Minibinder substitutions against a bacterial nucleotidyltransferase domain-containing protein

An arginine on a target helix, ringed by binder side chains in the starting model, marked one end of the site on this bacterial nucleotidyltransferase domain-containing protein. The site continued along that helix, through a loop bearing a histidine and two prolines, to a strand and a nearby acidic loop. All structures and binding outcomes described here came from computational prediction, and none was measured.

Target sequence: MVHRIVERFGPEKIILFGSHARGDAGPDSDVDLLVVMPVTGSKRDKMVEIGVALHDIPLPKDIIVTTPEDFEWRKEIVGTIERSAVQEGKVLYARTEYGAIHAPRSRVRAHSPSAA

Starting binder sequence: NRFIRTLKKLIRFVDRKMKNKRNRKMLREVFEKFIDDIEKLEKKGKKSIIKVQIKTLKKIIRKFIYDDDDDDDEDDRRLLEYIMFILERLLDL

Predicted starting complex, target first:
Amino acid sequence: MVHRIVERFGPEKIILFGSHARGDAGPDSDVDLLVVMPVTGSKRDKMVEIGVALHDIPLPKDIIVTTPEDFEWRKEIVGTIERSAVQEGKVLYARTEYGAIHAPRSRVRAHSPSAA
Amino acid sequence: NRFIRTLKKLIRFVDRKMKNKRNRKMLREVFEKFIDDIEKLEKKGKKSIIKVQIKTLKKIIRKFIYDDDDDDDEDDRRLLEYIMFILERLLDL
């Protein structure tokens, strides 16, 4: 799931949130994904596009899209999905400005200059 | 078989009745993808997985109903709500 979103849509970040991130998911619980990516048109249309790209994956899922700009200010606002994702979510993928190293959220490894 | 017949009926409904051209095109593509998936699942007798696909389809359709940027015609909203109702009936099978 995550690799397909990354390959087809090039997001900056993918965060699992909701009951699966908290560890209290039931058998009917959705897999809730927050996809942080640039959007030049409608976020709704992008959510639908990603949902269709995952159509054959046989598990309940709900895709929410936010832009990097919206993510940065909304993550500080009580009641937003972005804040919930930061507080209880699990980062499944993160792109760095300098390209990916093995750690998804780290751009530079401060203690090891020879890290790949 | 009833899942497939109902979904094909809904795609014809969207094609004939939905006024918003962009939403009509998007919904047709969504239904076509899910119909293909459910056809394969039905041949394999995987009814519980078919219901998972119906739930996912409902989540996608709901994005059209609750879009804040949506300037939808009232008739299109009623059509989407009818589609949601029919999909819920399929989950009761």

The 93-residue binder faced the target mainly through its second and third helices. Each variant was built on the baseline, the best design up to that point, and compared with it.

Variant 1. Modelling aspartate in place of the binder's Asn23, phenylalanine in place of Met26 and leucine in place of Phe34 suggested far poorer binding. The original residues had hydrogen-bonded to target Arg44, rested on target Asp45 and Val48, and lain against target His55, respectively. No reliable complex emerged, so the new contacts were unknown and the starting design remained the baseline.

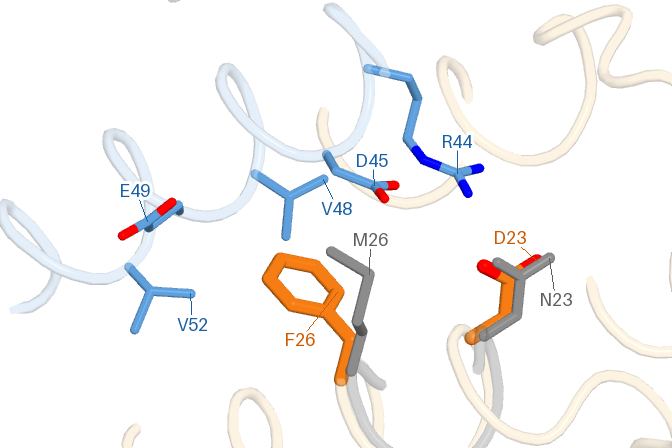
Binder Phe26 and Asp23, overlaid on the earlier pose near target Arg44, Asp45 and Val48, with old side chains gray, new ones orange and target residues blue. The close-ups each come from a single predicted structure, whose polar contacts are dashed; some don't hold up in repeat predictions, and the text doesn't count them.

Variant 2. Predicted affinity with tyrosine in place of the binder's Met26 and phenylalanine in place of Ile60 stood far below the baseline's. Both original residues had touched target Val48, and Ile60 also covered Gly51. Rigid rings may have fitted this helix face poorly, but the placement was too uncertain to tell.

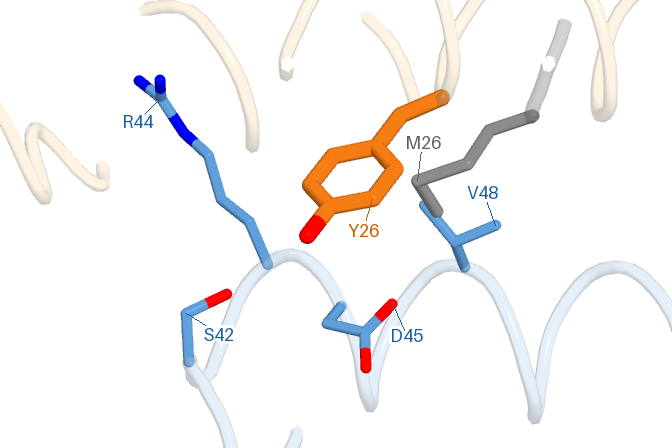
Tyrosine in place of binder Met26, near target Arg44, Asp45 and Val48.

Variant 3. The variant with isoleucine in place of the binder's Thr56, valine in place of Ile60 and glutamate in place of Lys63 was predicted to perform far worse. Thr56 had touched target Lys61. Lys63 had stretched across target Arg44, Met47 and Val48, forming a salt bridge with Asp62 and a hydrogen bond to the Ile63 backbone. Glutamate might have repelled Asp62, and valine might have covered Val48 less fully, though no dependable pose showed either.

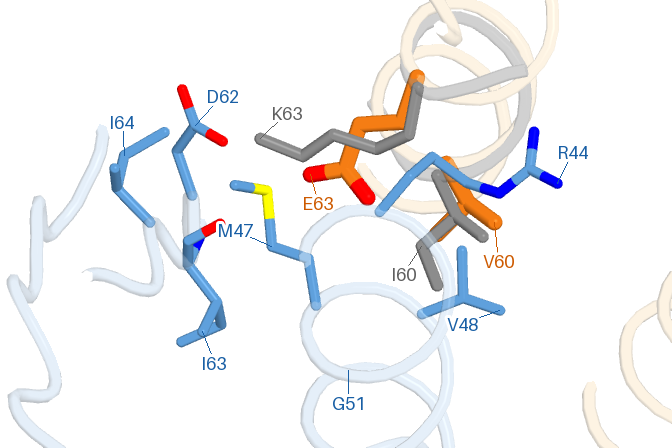
Binder Glu63 and Val60, overlaid on the earlier pose near target Met47, Val48, Gly51 and Asp62.

Variant 4. Taken together, phenylalanine in place of the binder's Leu41, asparagine in place of Thr56 and glutamate in place of Asp70 appeared to favor binding in the prediction. Asn56 kept the contact with target Lys61 and added hydrogen bonds to the backbone of Leu59 and Lys61, chemistry well suited to an amide, which can both donate and accept. Glu70, one carbon longer than aspartate, reached a salt bridge with target Arg44, while Phe41 made no consistent contact. Either polar gain could have helped, and all three substitutions entered the baseline.

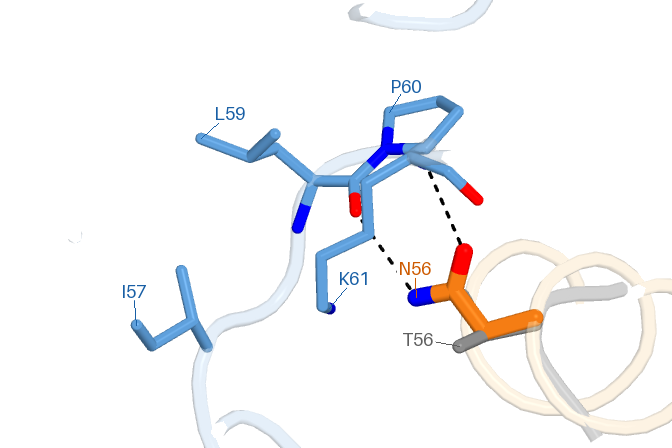
Asparagine in place of binder Thr56, beside target Leu59, Pro60 and Lys61.

Variant 5. With arginine in place of the binder's Val52, glycine in place of Lys63 and aspartate in place of Glu70, predicted binding was greatly diminished. Val52 had nestled against target Pro58, Leu59 and Pro60, whereas arginine only grazed that loop and Asp28. Gly63 merely brushed target Arg44, and Asp70 lost its salt bridge. Three parts of the interface thinned at once, so their shares of the loss could not be separated.

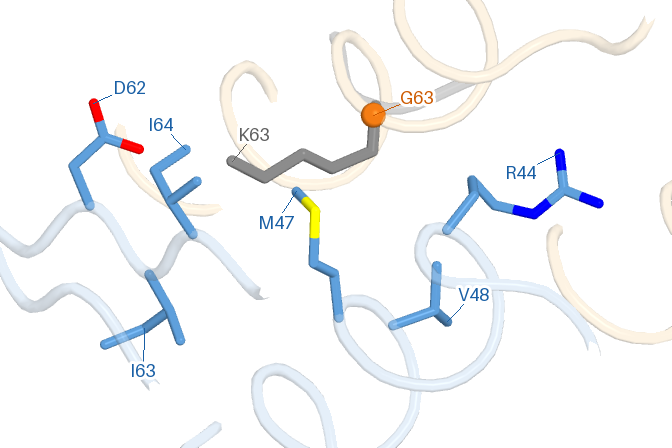
Glycine in place of binder Lys63, near target Arg44, Met47, Val48 and Asp62.

Variant 6. For this binder, tyrosine in place of both Arg22 and Met26, with glutamate in place of Lys59, sharply hindered predicted binding. Tyr22 traded a salt bridge with target Asp45 for a hydrogen bond and packing, while Tyr26 kept methionine's partners. Lys59 had paired with target Asp30, but Glu59 put negative charge beside both Asp30 and Asp62. That repulsion was a plausible cause, although binder Lys55 gained bonds to the acidic loop.

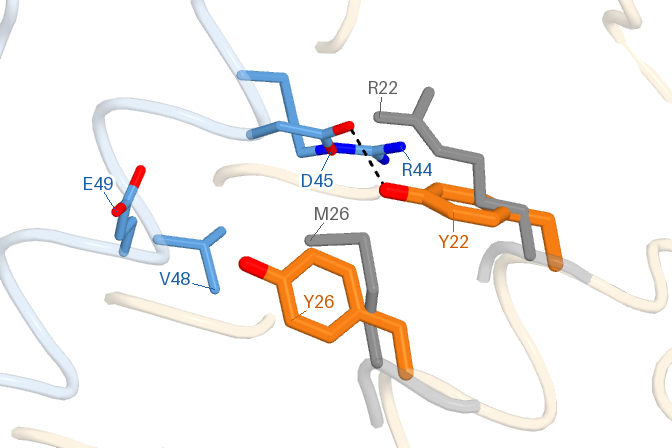
Tyrosines in place of binder Met26 and Arg22, near target Arg44, Asp45 and Val48.

Variant 7. Modelling glutamine in place of the binder's Met26, leucine in place of Phe34 and tyrosine in place of Phe41 pointed to much poorer binding. Gln26 kept target Val48 but lost Asp45, Leu34 no longer reached target His55, and binder Lys63 slipped off Val48. Tyr41 gained a hydrogen bond to the target's Asp56 backbone and contact with Pro58, apparently too little to offset the lost packing.

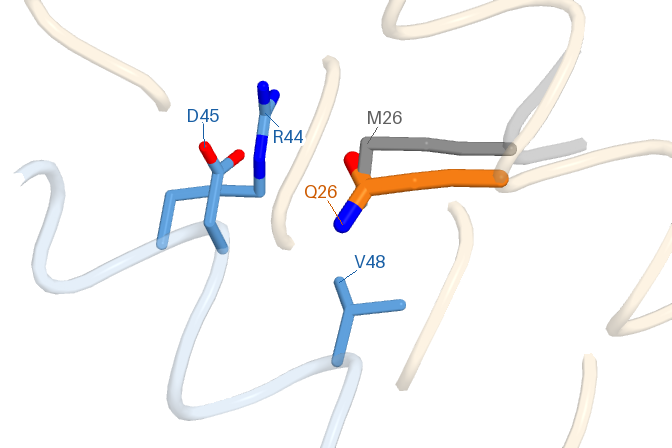
Glutamine in place of binder Met26, near target Arg44, Asp45 and Val48.

Variant 8. Computed affinity with tryptophan in place of the binder's Asn56 and aspartate in place of Lys63 fell far below the baseline's. Trp56 spread across target Gly51, Leu54, Lys61 and Ile63 and bonded to the Gly51 backbone, but gave up asparagine's hydrogen bonds. Asp63 retained only target Met47, and binder Asn23 lost Arg44. New backbone bonds from binder Lys59, Phe64 and Asp67 suggested a shifted fit, but added contacts did not make a better design.

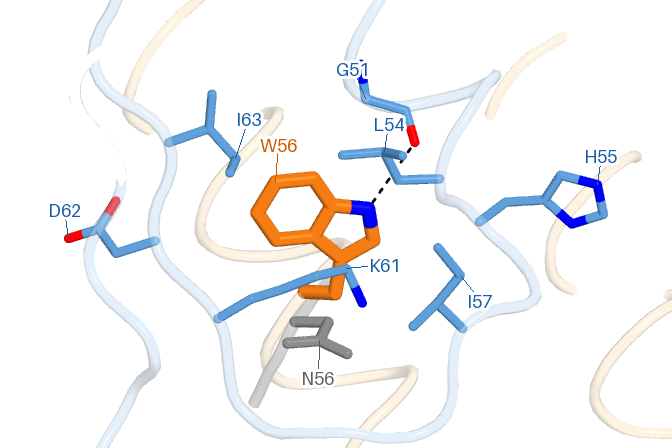
Tryptophan in place of binder Asn56, among target Gly51, Leu54, Lys61 and Ile63.

Variant 9. The variant with aspartate in place of both Asn23 and Phe64 of the binder, and glutamate in place of Lys63, performed far worse in the prediction. Phe64 had covered target Arg44 and Val48. No trustworthy pose was obtained, but acids at positions 63 and 64 would probably have suited the nonpolar patch around Val48 poorly, even with Arg44 nearby.

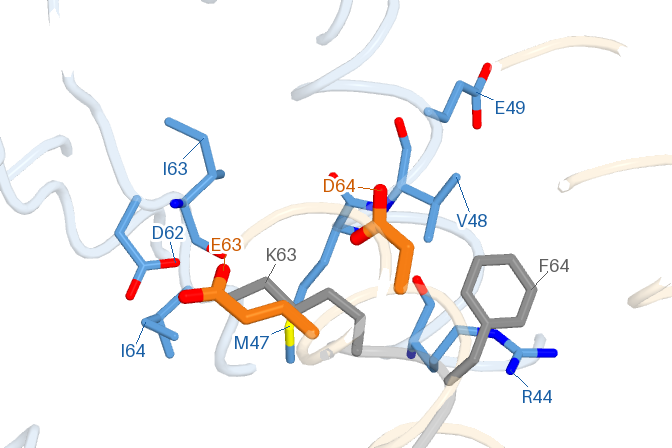
Binder Glu63 and Asp64, overlaid on the earlier pose near target Arg44, Val48 and Asp62.

Variant 10. Taken as a pair, aspartate in place of the binder's Asn23 and tryptophan in place of Phe64 were predicted to disfavor binding strongly. Asp23 turned a hydrogen bond with target Arg44 into a salt bridge, but also sat near the like-charged Asp45. Trp64 touched the same residues as phenylalanine. Repulsion or extra bulk may have mattered, though the contacts did not explain so large a drop.

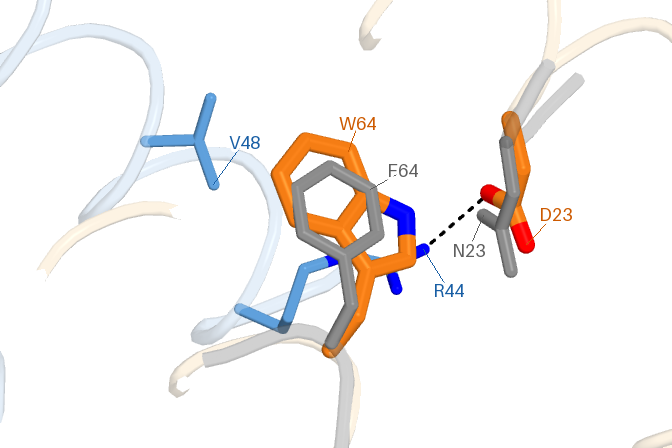
Binder Trp64 and Asp23, replacing phenylalanine and asparagine, near target Arg44 and Val48.

Variant 11. With valine in place of the binder's Lys55 and histidine in place of Phe64, modelled binding appeared much diminished. Lys55 had only skimmed target Asp28 in the baseline, so putting a smaller, more polar ring against target Arg44 and Val48 seemed the likelier cause. The complex was too uncertain to confirm this.

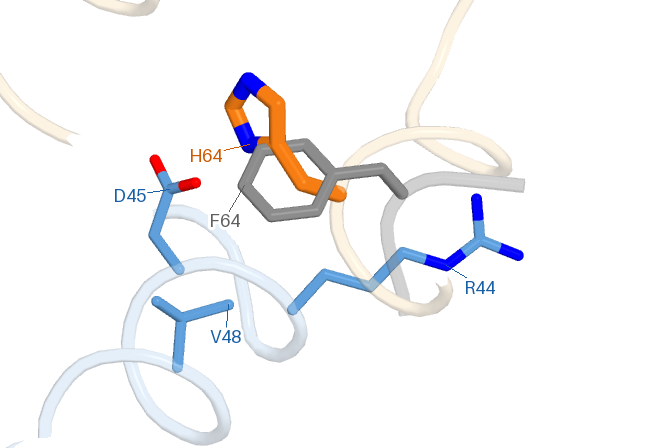
Histidine in place of binder Phe64, near target Arg44, Asp45 and Val48.

Variant 12. For this binder, alanine in place of Val30 and serine in place of Asp37 helped predicted binding. Position 30 made only glancing contact before and after. Asp37 had hydrogen-bonded to target His55, whereas Ser37 bonded to its backbone and also touched Asp56. The binder gained a bond from its Lys33 backbone to His55, and packing of Phe41 on target Pro58 and Ile60 on target Val52. Smaller side chains may have let the helix settle closer, and losing an acid near Asp56 may also have helped. Both substitutions joined the baseline.

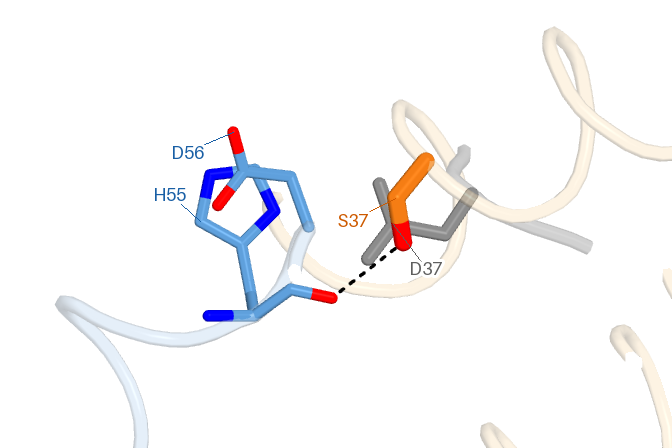
Serine in place of binder Asp37, beside target His55 and Asp56.

Variant 13. Modelling isoleucine in place of the binder's Val52 and leucine in place of Lys63 suggested essentially unchanged binding. Ile52 kept valine's partners. Leu63 still lay across target Arg44, Met47 and Val48 but lost lysine's polar bonds, and binder Lys59 lost contact with Asp62. Unless Ile52 masked a loss, nonpolar reach mattered more than charge at position 63. Neither substitution was kept.

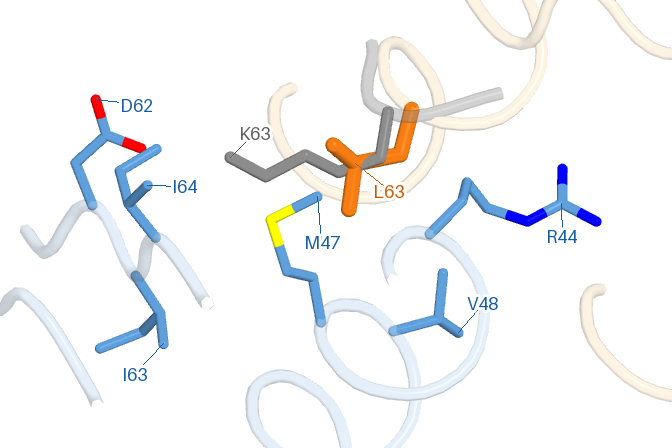
Leucine in place of binder Lys63, near target Arg44, Met47, Val48 and Asp62.

Variant 14. Predicted affinity with aspartate in place of the binder's Arg5 and asparagine in place of Lys59 stood about level with the baseline's. Position 5 stayed clear of the target. Asn59 exchanged the salt bridge with target Asp30 for hydrogen bonds to Asp30 and the Lys61 backbone. Binder Lys55 took up the salt bridge and engaged target Asp28 and Pro60, perhaps compensating. The baseline stayed.

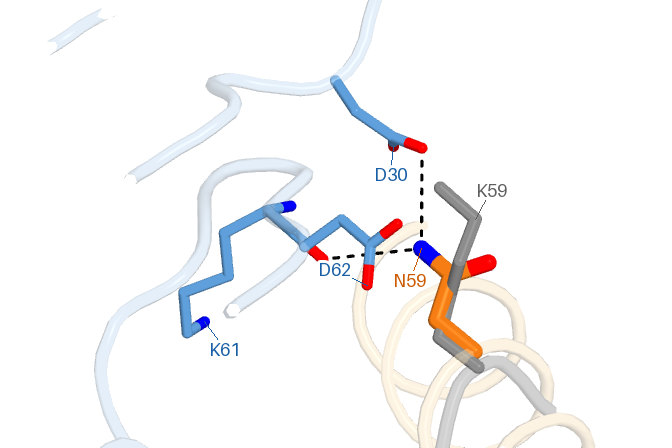
Asparagine in place of binder Lys59, near target Asp30, Lys61 and Asp62.

Variant 15. The variant with lysine in place of the binder's Ile49, asparagine in place of Lys59 and glutamine in place of Arg89 was predicted to perform on par with the baseline. Lys49 still touched target Pro58, presumably through its carbon chain, and position 89 had no lasting contact. Asn59 and Lys55 repeated their new polar bonds, again suggesting that a neutral amide was tolerated at position 59. Nothing was carried forward.

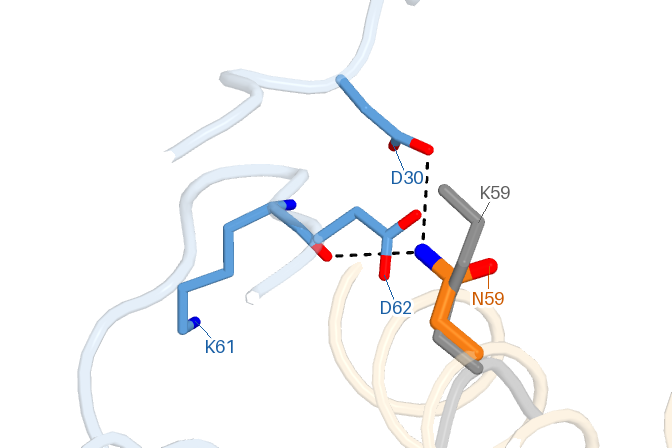
Binder Asn59, replacing lysine, beside target Asp30, Lys61 and Asp62.

Variant 16. Together, aspartate in place of the binder's Lys59, valine in place of Lys63 and alanine in place of Phe64 strongly disfavored predicted binding. The model found no convincing pose. An acid would presumably have faced target Asp30 and Asp62, while two shorter side chains would have left Arg44, Met47 and Val48 less covered.

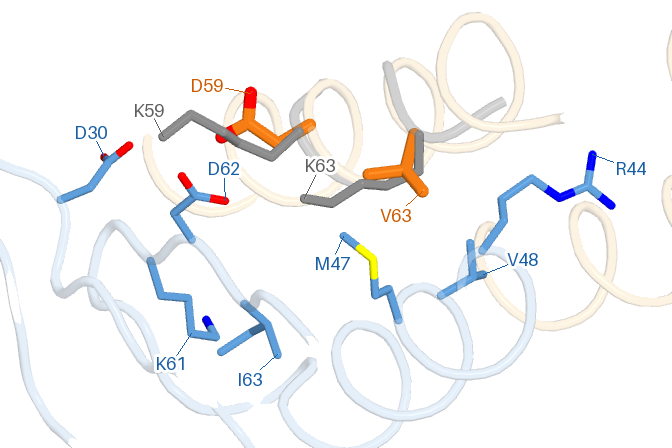
Binder Val63 and Asp59, replacing lysines, near target Asp30, Met47, Val48 and Asp62.

The best design was variant 12, carrying Ala30, Ser37, Phe41, Asn56 and Glu70. It was predicted to bind far better than the starting design, with a confidently modelled interface, although Glu70's salt bridge was not among its final contacts.

Final binder sequence: NRFIRTLKKLIRFVDRKMKNKRNRKMLREAFEKFIDSIEKFEKKGKKSIIKVQIKNLKKIIRKFIYDDDEDDDEDDRRLLEYIMFILERLLDL

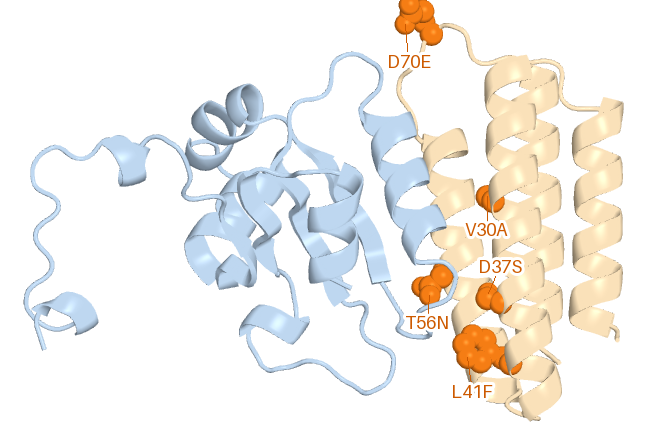
The whole final complex, with the target pale blue, the binder pale orange and side chains differing from the start as orange spheres.

Because substitutions always came in groups, preferences at single positions remained inferences. On the target helix around Arg44 and Val48, the predictions favored binder Met26, Ile60 and Phe64, plus a side chain with nonpolar reach at 63, either lysine or leucine. Binder Arg22 paired with target Asp45, while Asn23 and Asp67 held Arg44. Along the target's His55 loop and adjoining strand, they favored Phe34 against the histidine, small residues at binder positions 30 and 37, valine or isoleucine at 52 against the prolines, and Ser37, Gln53 and Asn56 bonding to the target backbone. Facing target Asp30 and Asp62, position 59 accepted lysine or asparagine.

The predictions argued against acids at binder positions 23, 59 and 63, aromatic rings at 26, very short side chains at 63, and replacing Phe34, Ile60 or Phe64. Overall, they favored preserving the packing around target Val48 while reaching the nearby loop and strand backbone with small, neutral polar side chains.